Researcher: The binder covers a mostly helical surface of the bacterial ribonuclease VapC, where hydrophobic side chains lie among arginines and glutamines.

The target sequence is: MTGSAARTHLLDGNVLVALVVPEHVHHLPARSWFRGAPSFATSPTVQGTLLRLLLRSGSGITQARQVLASVVAHARHEQWLDDLSYSDVELVHVIGHRQVTDAYLAQLARSRGGLVATFDGAFAQVAPDVAVLLPR

The starting antibody Fv is: VH: QITLKESGPTLVKPTQTLTLTCTFSGFSLDTDDVAISWIRQPPGKALEWLALIRDDIIKLNNPSLKSRLTVTKDTSKNQVVLTMTNMDPVDTATYYCARSGRRNYLDYWGQGTLVTVSS VL: DIQMTQSPSSLSTSVGDRVTITCRASQGISKKLAWYQQKPGKAPKLLIYEASSLQSGVASRFSGSGSGTDFTFTISSLQPEDVATYFCQQAKQKPLTFGQGTKLEIK

This is the structural model for those sequences.
């Protein structure tokens, strides 16, 4: 795929968290990138990651739901479905359990002609066709 | 020099919508890592946090006020606006806007504006 | 919501005395607590953040301690200009919540 500036970026879990959690080490880079981004997407997979992290960090469920609602209500937000079976995902590059979600997100972006925004250099190296490494 | 100042009506009737503006200087919501909160204080009572806006994504309301609150910003004017619907005499309070960094400590406050809700 | 209970509600003491105000959270908040001073007719002023860190420009006679659910604010030697109402605030989660205040007066 080419023309990356106009394509919708699916946020991986760490980018989504960085964007909405001011204490995150990558908050300012995520926010800076976000001001220039065209549209962005989240799926239930990354939304679930956000909720789990917020609860684990000691937030209440009411606060966590407000944060998610703010993301989903954003004018540039696209809701993507997790509409692929893992049986249809390219997993040949997956060696460790931590790469399974990355592979799914990459395939989701491919199926929609979009990209995946990530801070993870390893993810960007494994899926260079769709994974965009954000400035840190 | 960081400053904040609240402006808006001082008297509203029950059921009306209150609109308050916080005009600030000495910082930017777009480029600084800060948020603006709205807080109220009924006469002789505790402070109550109402809402917060950091950017066009992070906007949070106190759930106890349900959907009565809307907070918006106009960065070109250095303003944040609070709208509160269906005012009632129990909403009589001094309303403040205040700034915080990442950690939700309110380090600069406006002078406050008393809003009286009376028929 | 995290409730903050402050004690005492009012306190009258003499210049030079040590003042102690306590604040209890309804659940653990680590050190995510602030103390504010509010003089009559004025907005609150932040004195202490993170339970014990003194805000810039605040006199060293003010201090705070505690973690978890129980917190203490201390004025080591009361001055006439310290007459005010003092509030705690938890910063652990939204909604941010405040103690009901302690009105401090001089005998």
């Amino acid at each position: 795929m080419t023309g990356s500036a106009a394509r919708t970026h699916l946020l991986d879990g760490n980018v989504l968290v960085a964007l909405v959690v001011p204490e995150h080490v990558h908050h300012l880079p995520a926010r800076s990138w976000f001001r220039g981004a065209p549209s962005f997407a989240t799926s239930p997979t990354v939304q679930g990651t956000l909720l789990r992290l917020l609860l684990r960090s000691g937030s209440g469920i009411t606060q966590a739901r407000q944060v998610l609602a703010s993301v989903v209500a954003h004018a540039r937000h696209e809701q993507w479905l997790d509409d692929l079976s893992y049986s249809d995902v390219e997993l040949v590059h997956v060696i460790g359990h931590r790469q399974v979600t990355d592979a799914y997100l990459a395939q989701l972006a491919r199926s929609r002609g979009g990209l995946v925004a990530t801070f993870d250099g390893a993810f960007a190296q494994v899926a260079p066709d769709v994974a965009v490494l954000l400035p840190r | 020099q960081i400053t904040l100042k609240e402006s808006g009506p001082t008297l509203v009737k029950p059921t009306q919508t209150l609109t308050l503006t916080c005009t600030f200087s000495g910082f930017s919501l777009d480029t600084d890592d800060v948020a603006i909160s709205w807080i109220r204080q009924p006469p002789g009572k505790a402070l109550e946090w109402l809402a917060l806006i950091r950017d066009d994504i992070i906007k949070l309301n106190n759930p106890s006020l349900k959907s009565r609150l809307t907070v918006t910003k106009d960065t070109s004017k250095n303003q944040v606006v609070l709208t509160m619907t269906n005012m009632d005499p129990v909403d009589t309070a001094t309303y403040y806007c205040a700034r915080s960094g990442r950690r939700n400590y309110l380090d600069y406050w406006g002078q406050g504006t008393l809003v009286t809700v009376s028929s | 919501d995290i409730q903050m209970t402050q004690s005492p509600s009012s306190l009258s003491t003499s210049v030079g005395d040590r003042v102690t105000i306590t604040c209890r959270a309804s659940q653990g908040i680590s050190k995510k607590l602030a103390w504010y001073q509010q003089k009559p007719g004025k907005a609150p002023k932040l004195l202490i953040y993170e339970a014990s860190s003194l805000q810039s420009g605040v006199a060293s006679r003010f201090s705070g301690s505690g973690s978890g659910t129980d917190f203490t604010f201390t004025i080591s030697s009361l001055q006439p200009e310290d007459v005010a109402t003092y509030f705690c605030q938890q910063a652990k989660q939204k909604p941010l919540t405040f103690g009901q205040g302690t009105k401090l007066e001089i005998k």

How do they meet?

Modeller: Mainly through the heavy chain, HC. Its CDR-H2 runs across the hydrophobic patch, while CDR-H1 meets target R31 and R35. The light chain, LC, reaches target Q63. Numbering is sequential along each chain. Every structure and effect on binding here is computed rather than measured.

Researcher: Would you expect D to E at HC position 55 to loosen the hold?

Modeller: Yes, the predicted hold loosens. HC D55, in CDR-H2, forms a salt bridge with target R31. Glutamate keeps the charge and adds a carbon, but the variant cannot be placed reliably, leaving the cause unclear.

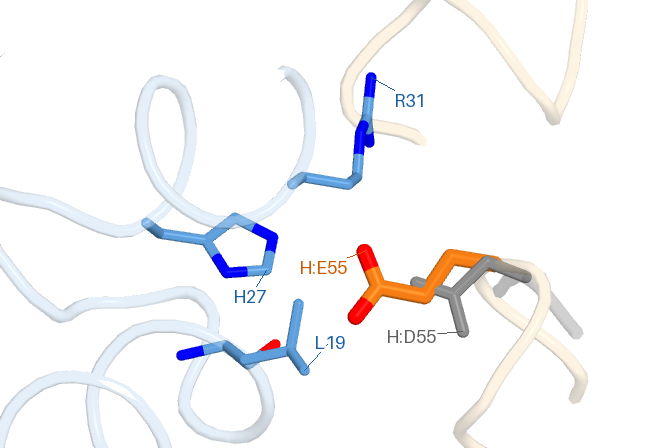
D to E at HC position 55, with the old side chain gray, the new one orange, and target L19, H27 and R31 blue. The close-ups each come from a single predicted structure, whose polar contacts are dashed; the text goes by what most predictions agree on, which may be fewer bonds.

Researcher: Does D to L at HC position 32, with I to V at HC position 58, reduce affinity?

Modeller: Yes, predicted affinity falls. In the baseline, HC D32 makes a backbone hydrogen bond with target R31, and HC I58 rests against target V20 and P22. The variant's pose is uncertain. Losing an acid near arginine or shrinking a hydrophobic contact could each be responsible.

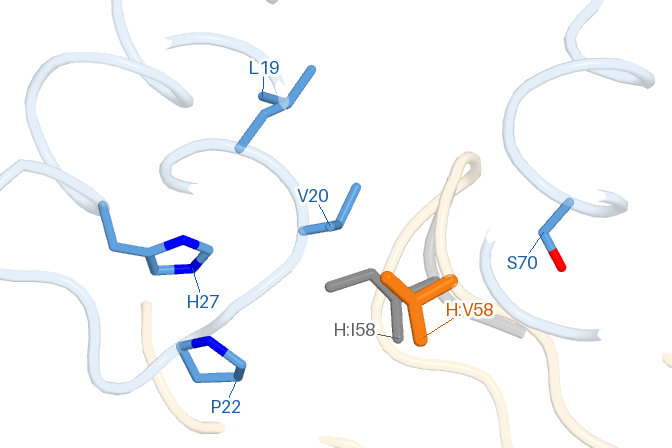
I to V at HC position 58, with target V20 and P22.

Researcher: How would you categorise L to H at HC position 60?

Modeller: Affinity-reducing, by prediction. HC L60 lies against target Q66 and V67. The more polar histidine may suit that spot poorly, though no dependable pose shows how.

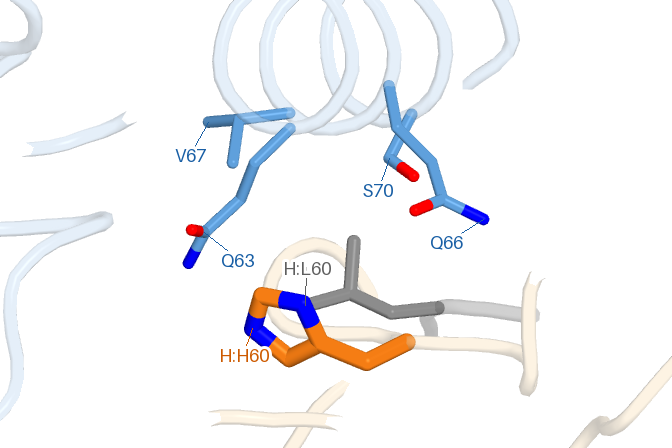
L to H at HC position 60, with target Q63, Q66 and V67.

Researcher: Would R to H at HC position 54, plus K to H at LC position 94, loosen the hold?

Modeller: Yes, the modelled hold loosens. HC R54 contacts target P22, and LC K94 contacts target Q63. Histidine should ease repulsion between HC R54 and target R31, but both long side chains may supply useful packing. The new contacts are unresolved.

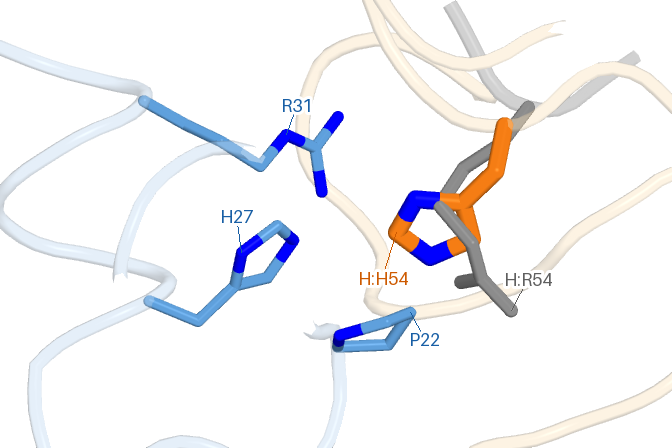
R to H at HC position 54, with target P22 and R31.

Researcher: Does K to F at LC position 94 reduce affinity?

Modeller: No, it raises predicted affinity and becomes the baseline. This CDR-L3 residue keeps both its backbone hydrogen bond and its packing with target Q63. The flat ring may cover the glutamine better, apparently outweighing a lost hydrogen bond from HC R102 to the backbone of target P22.

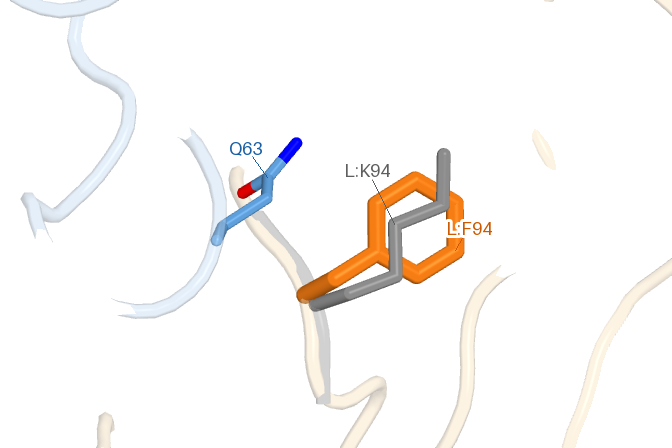
K to F at LC position 94, with target Q63.

Researcher: Categorise D to E at HC position 55 together with K to I at HC position 59.

Modeller: Affinity-enhancing in the prediction, so both carry forward. HC E55 retains the salt bridge and packing with target R31 and adds a hydrogen bond to target H27. HC I59 preserves the backbone bond to target S70. HC L60 gains target Q63, while some contacts elsewhere disappear. Glutamate's reach may help, but it scores worse alone in the starting design, so context seems to matter.

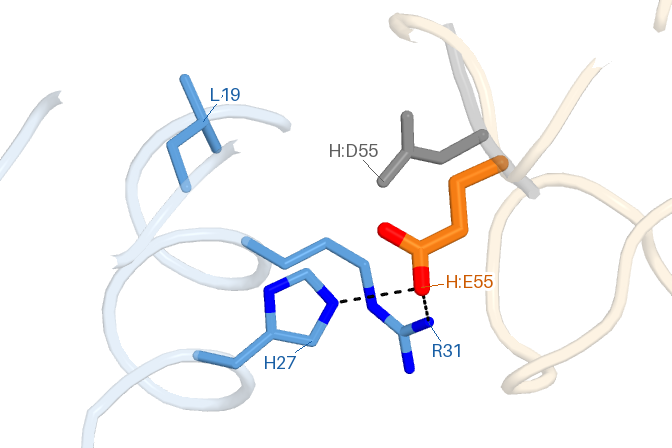
D to E at HC position 55, with target H27 and R31.

Researcher: Would you expect I to V at HC position 57 to weaken the grip?

Modeller: Yes, the predicted grip is far weaker. HC I57 nestles against target L19 and F34. Valine, one carbon smaller, may underfill this hydrophobic site, although its placement is uncertain.

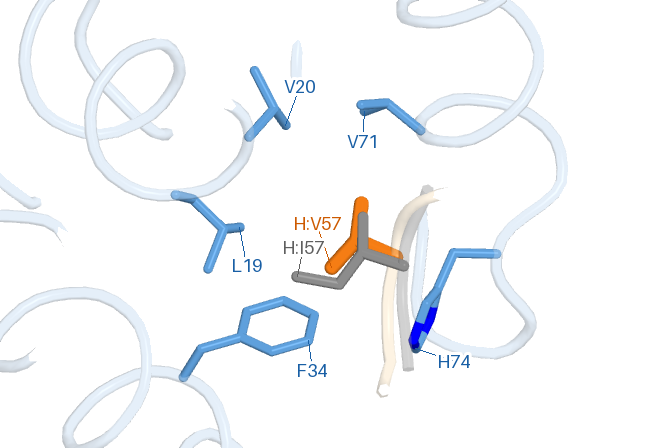
I to V at HC position 57, with target L19 and F34.

Researcher: Does T to D at HC position 31, with E to D at HC position 55, lower affinity?

Modeller: Yes, computed affinity drops. HC T31 has a backbone bond with target R31 and leans on target R35, whereas aspartate only grazes them. HC D55 scarcely reaches target H27 and R31, giving up the hydrogen bond and salt bridge. Either loss could matter.

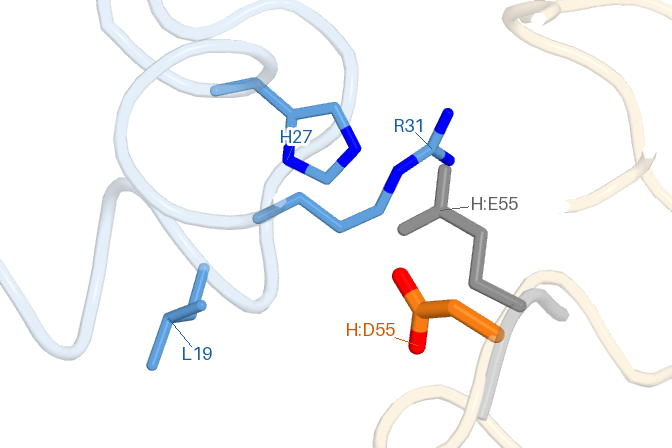
E to D at HC position 55, with target H27 and R31.

Researcher: Which category fits T to E at HC position 31 plus L to F at HC position 60?

Modeller: Strongly affinity-reducing, as modelled. The baseline has HC T31 against target R35 and HC L60 against target Q63 and Q66. Phenylalanine might crowd that helix, but without a trustworthy pose or separate variants, neither mutation can take the blame.

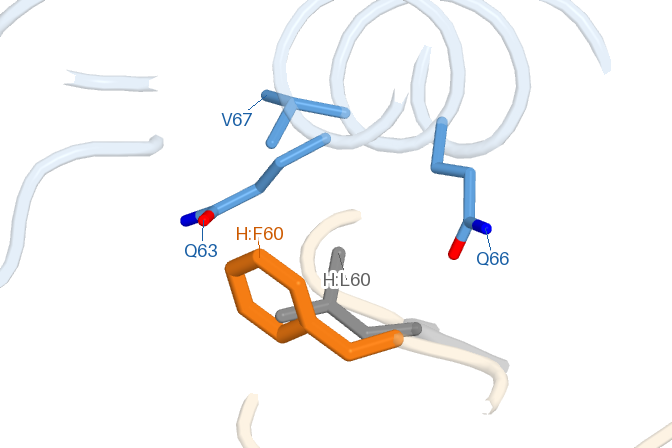
L to F at HC position 60, overlaid on the earlier design's pose, with target Q63, Q66 and V67.

Researcher: Would I to L at HC position 58, with R to F at HC position 102, loosen the hold?

Modeller: Yes, greatly, according to the prediction. HC I58 sits against target V20, while HC R102, in CDR-H3, skims target P22 and E23. Altered branching or the loss of a positive charge near glutamate could hurt, but no clear arrangement emerges.

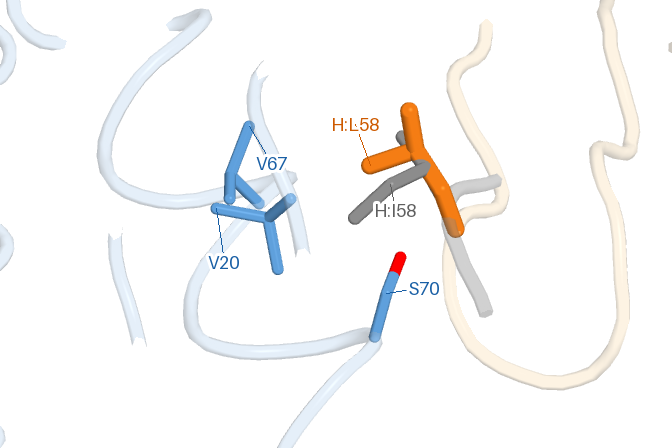
I to L at HC position 58, with target V20, V67 and S70.

Researcher: Does I to L at HC position 57 reduce affinity?

Modeller: No, predicted affinity rises, and this becomes the baseline. The residue's packing moves from target L19 and F34 to target H74. HC I58 also gains target V67, and HC D33 regains target L28. Unlike valine, leucine keeps isoleucine's bulk, and its different branching may seat the loop better.

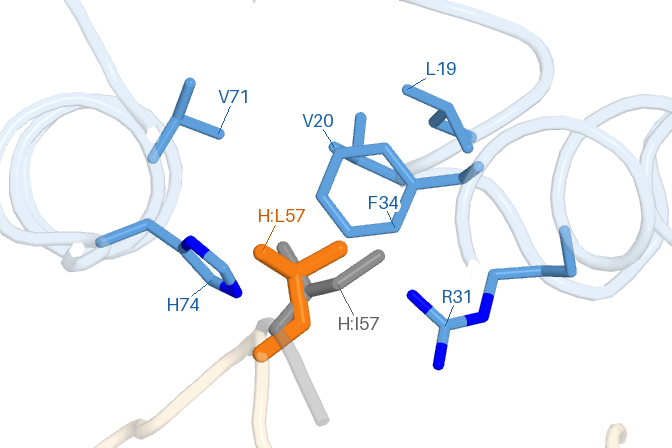
I to L at HC position 57, with target L19, F34 and H74.

Researcher: Categorise T to E at HC position 31 combined with D to N at HC position 33.

Modeller: Strongly affinity-enhancing in the model, and both join the baseline. The mutated residues themselves touch little, giving up packing on target R35 and L28 respectively. Between them, however, HC D32 now lies against target L28 and forms salt bridges with target R31 and R35. Together the mutations may reposition CDR-H1 so that this acid reaches both arginines.

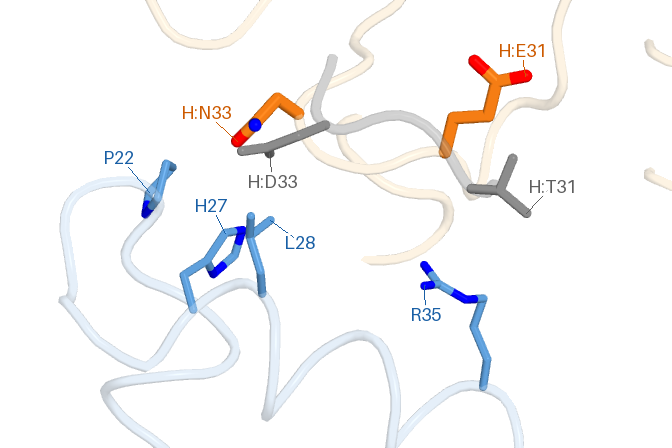
T to E at HC position 31 and D to N at HC position 33, with target P22, H27, L28 and R35.

Researcher: Would you expect R to H at HC position 54, with F to W at LC position 94, to loosen the hold?

Modeller: Yes, the predicted hold loosens sharply. HC R54 covers target P22, and LC F94 covers target Q63. Histidine may be too short or tryptophan too bulky, but the variant's geometry is too uncertain to tell.

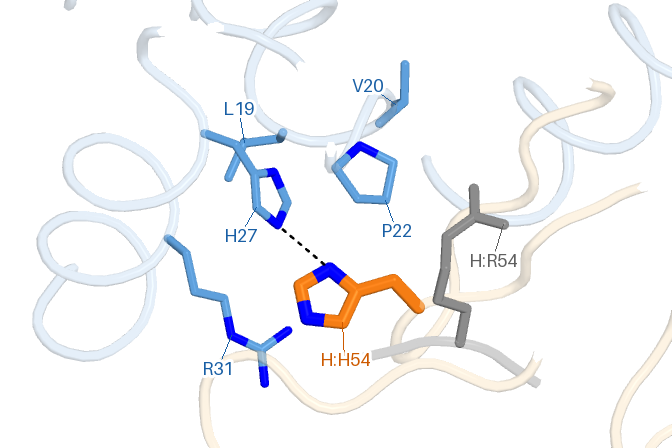
R to H at HC position 54, with target P22, H27 and R31.

Researcher: Does D to F at HC position 56 reduce affinity?

Modeller: Yes, predicted affinity falls steeply. HC D56 only brushes target H74. Phenylalanine finds target F34, but the binder shifts, and HC D32 loses both salt bridges and its contact with target L28. The new aromatic contact seems to cost more than it brings.

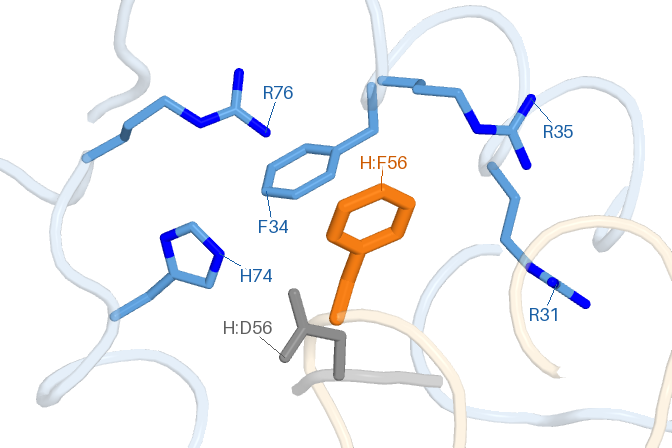
D to F at HC position 56, with target F34 and H74.

Researcher: How would you class E to D at HC position 55 on its own?

Modeller: Affinity-reducing, as computed. Aspartate keeps the salt bridge with target R31 but loses the hydrogen bond to target H27, and HC D32 loses both its salt bridges. Despite some new CDR-H1 contacts, the longer acid appears to support this baseline's network better.

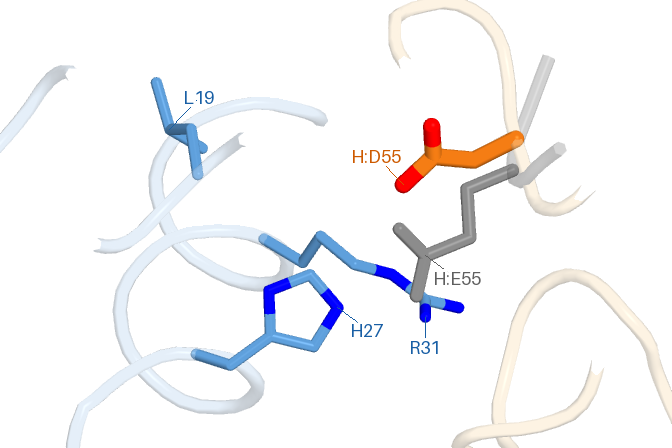
E to D at HC position 55, with target L19, H27 and R31.

Researcher: Would D to E at HC position 32, with F to L at LC position 94, weaken the grip?

Modeller: Yes, the modelled grip weakens. HC E32 still touches target L28 but bridges neither arginine, and LC L94 hardly reaches target Q63. A new salt bridge from HC R103 to target E23 apparently cannot compensate.

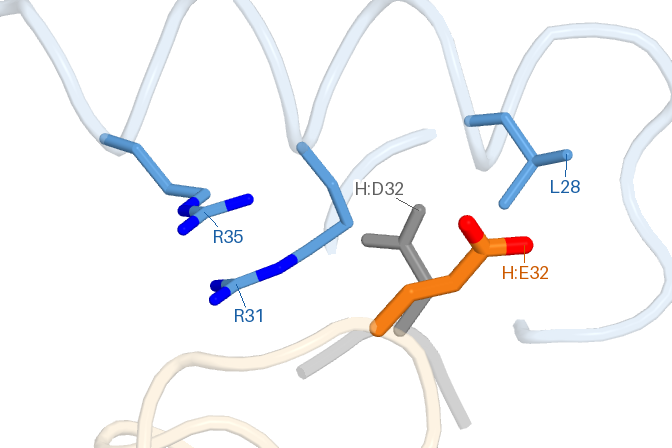
D to E at HC position 32, with target L28, R31 and R35.

Researcher: Which design comes out best overall?

Modeller: The one carrying HC E31, N33, E55, L57 and I59 with LC F94. It is predicted to bind far better than the starting design, with a confidently modelled interface.

Its sequence is: VH: QITLKESGPTLVKPTQTLTLTCTFSGFSLDEDNVAISWIRQPPGKALEWLALIREDLIILNNPSLKSRLTVTKDTSKNQVVLTMTNMDPVDTATYYCARSGRRNYLDYWGQGTLVTVSS VL: DIQMTQSPSSLSTSVGDRVTITCRASQGISKKLAWYQQKPGKAPKLLIYEASSLQSGVASRFSGSGSGTDFTFTISSLQPEDVATYFCQQAKQFPLTFGQGTKLEIK

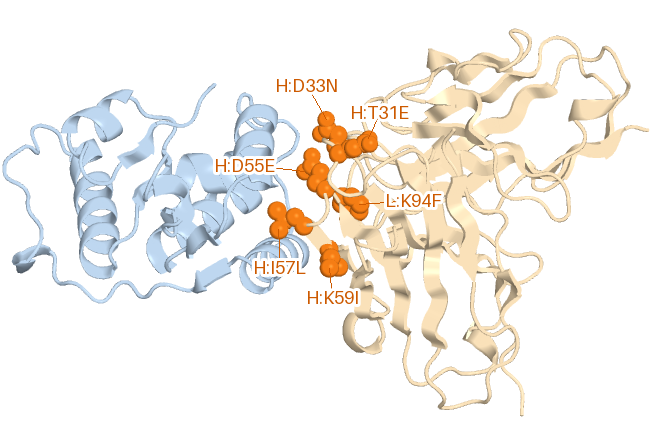
The whole final complex, with the target pale blue, the binder pale orange, and side chains that differ from the start as orange spheres.

Researcher: What does this target want from a binder?

Modeller: The predictions favor acids of particular lengths around target R31 and R35. Aspartate at HC position 32 bridges both, with HC E31 and N33 flanking it as a pair. In this setting, glutamate at HC position 55 links target R31 and H27.

Across the hydrophobic patch they favor aliphatic CDR-H2 side chains: HC L57 against target L19 and H74, HC I58 against target V20 and V67, and HC L60 beside target Q63 and Q66. Backbone bonds from HC I59 and N61 tie this stretch to target S70 and Q66. At the edges, they favor LC F94 on target Q63 and keeping HC R54 and R102 over target P22.

They disfavor a smaller side chain at HC position 57, histidine at HC position 60 and phenylalanine at HC position 56. The preferences at HC positions 31, 32, 33, 54, 58, 59 and 102 are less certain, since they rest on paired mutations. Above all, the predictions argue against gaining a local contact at the expense of the salt bridges to the target's two arginines.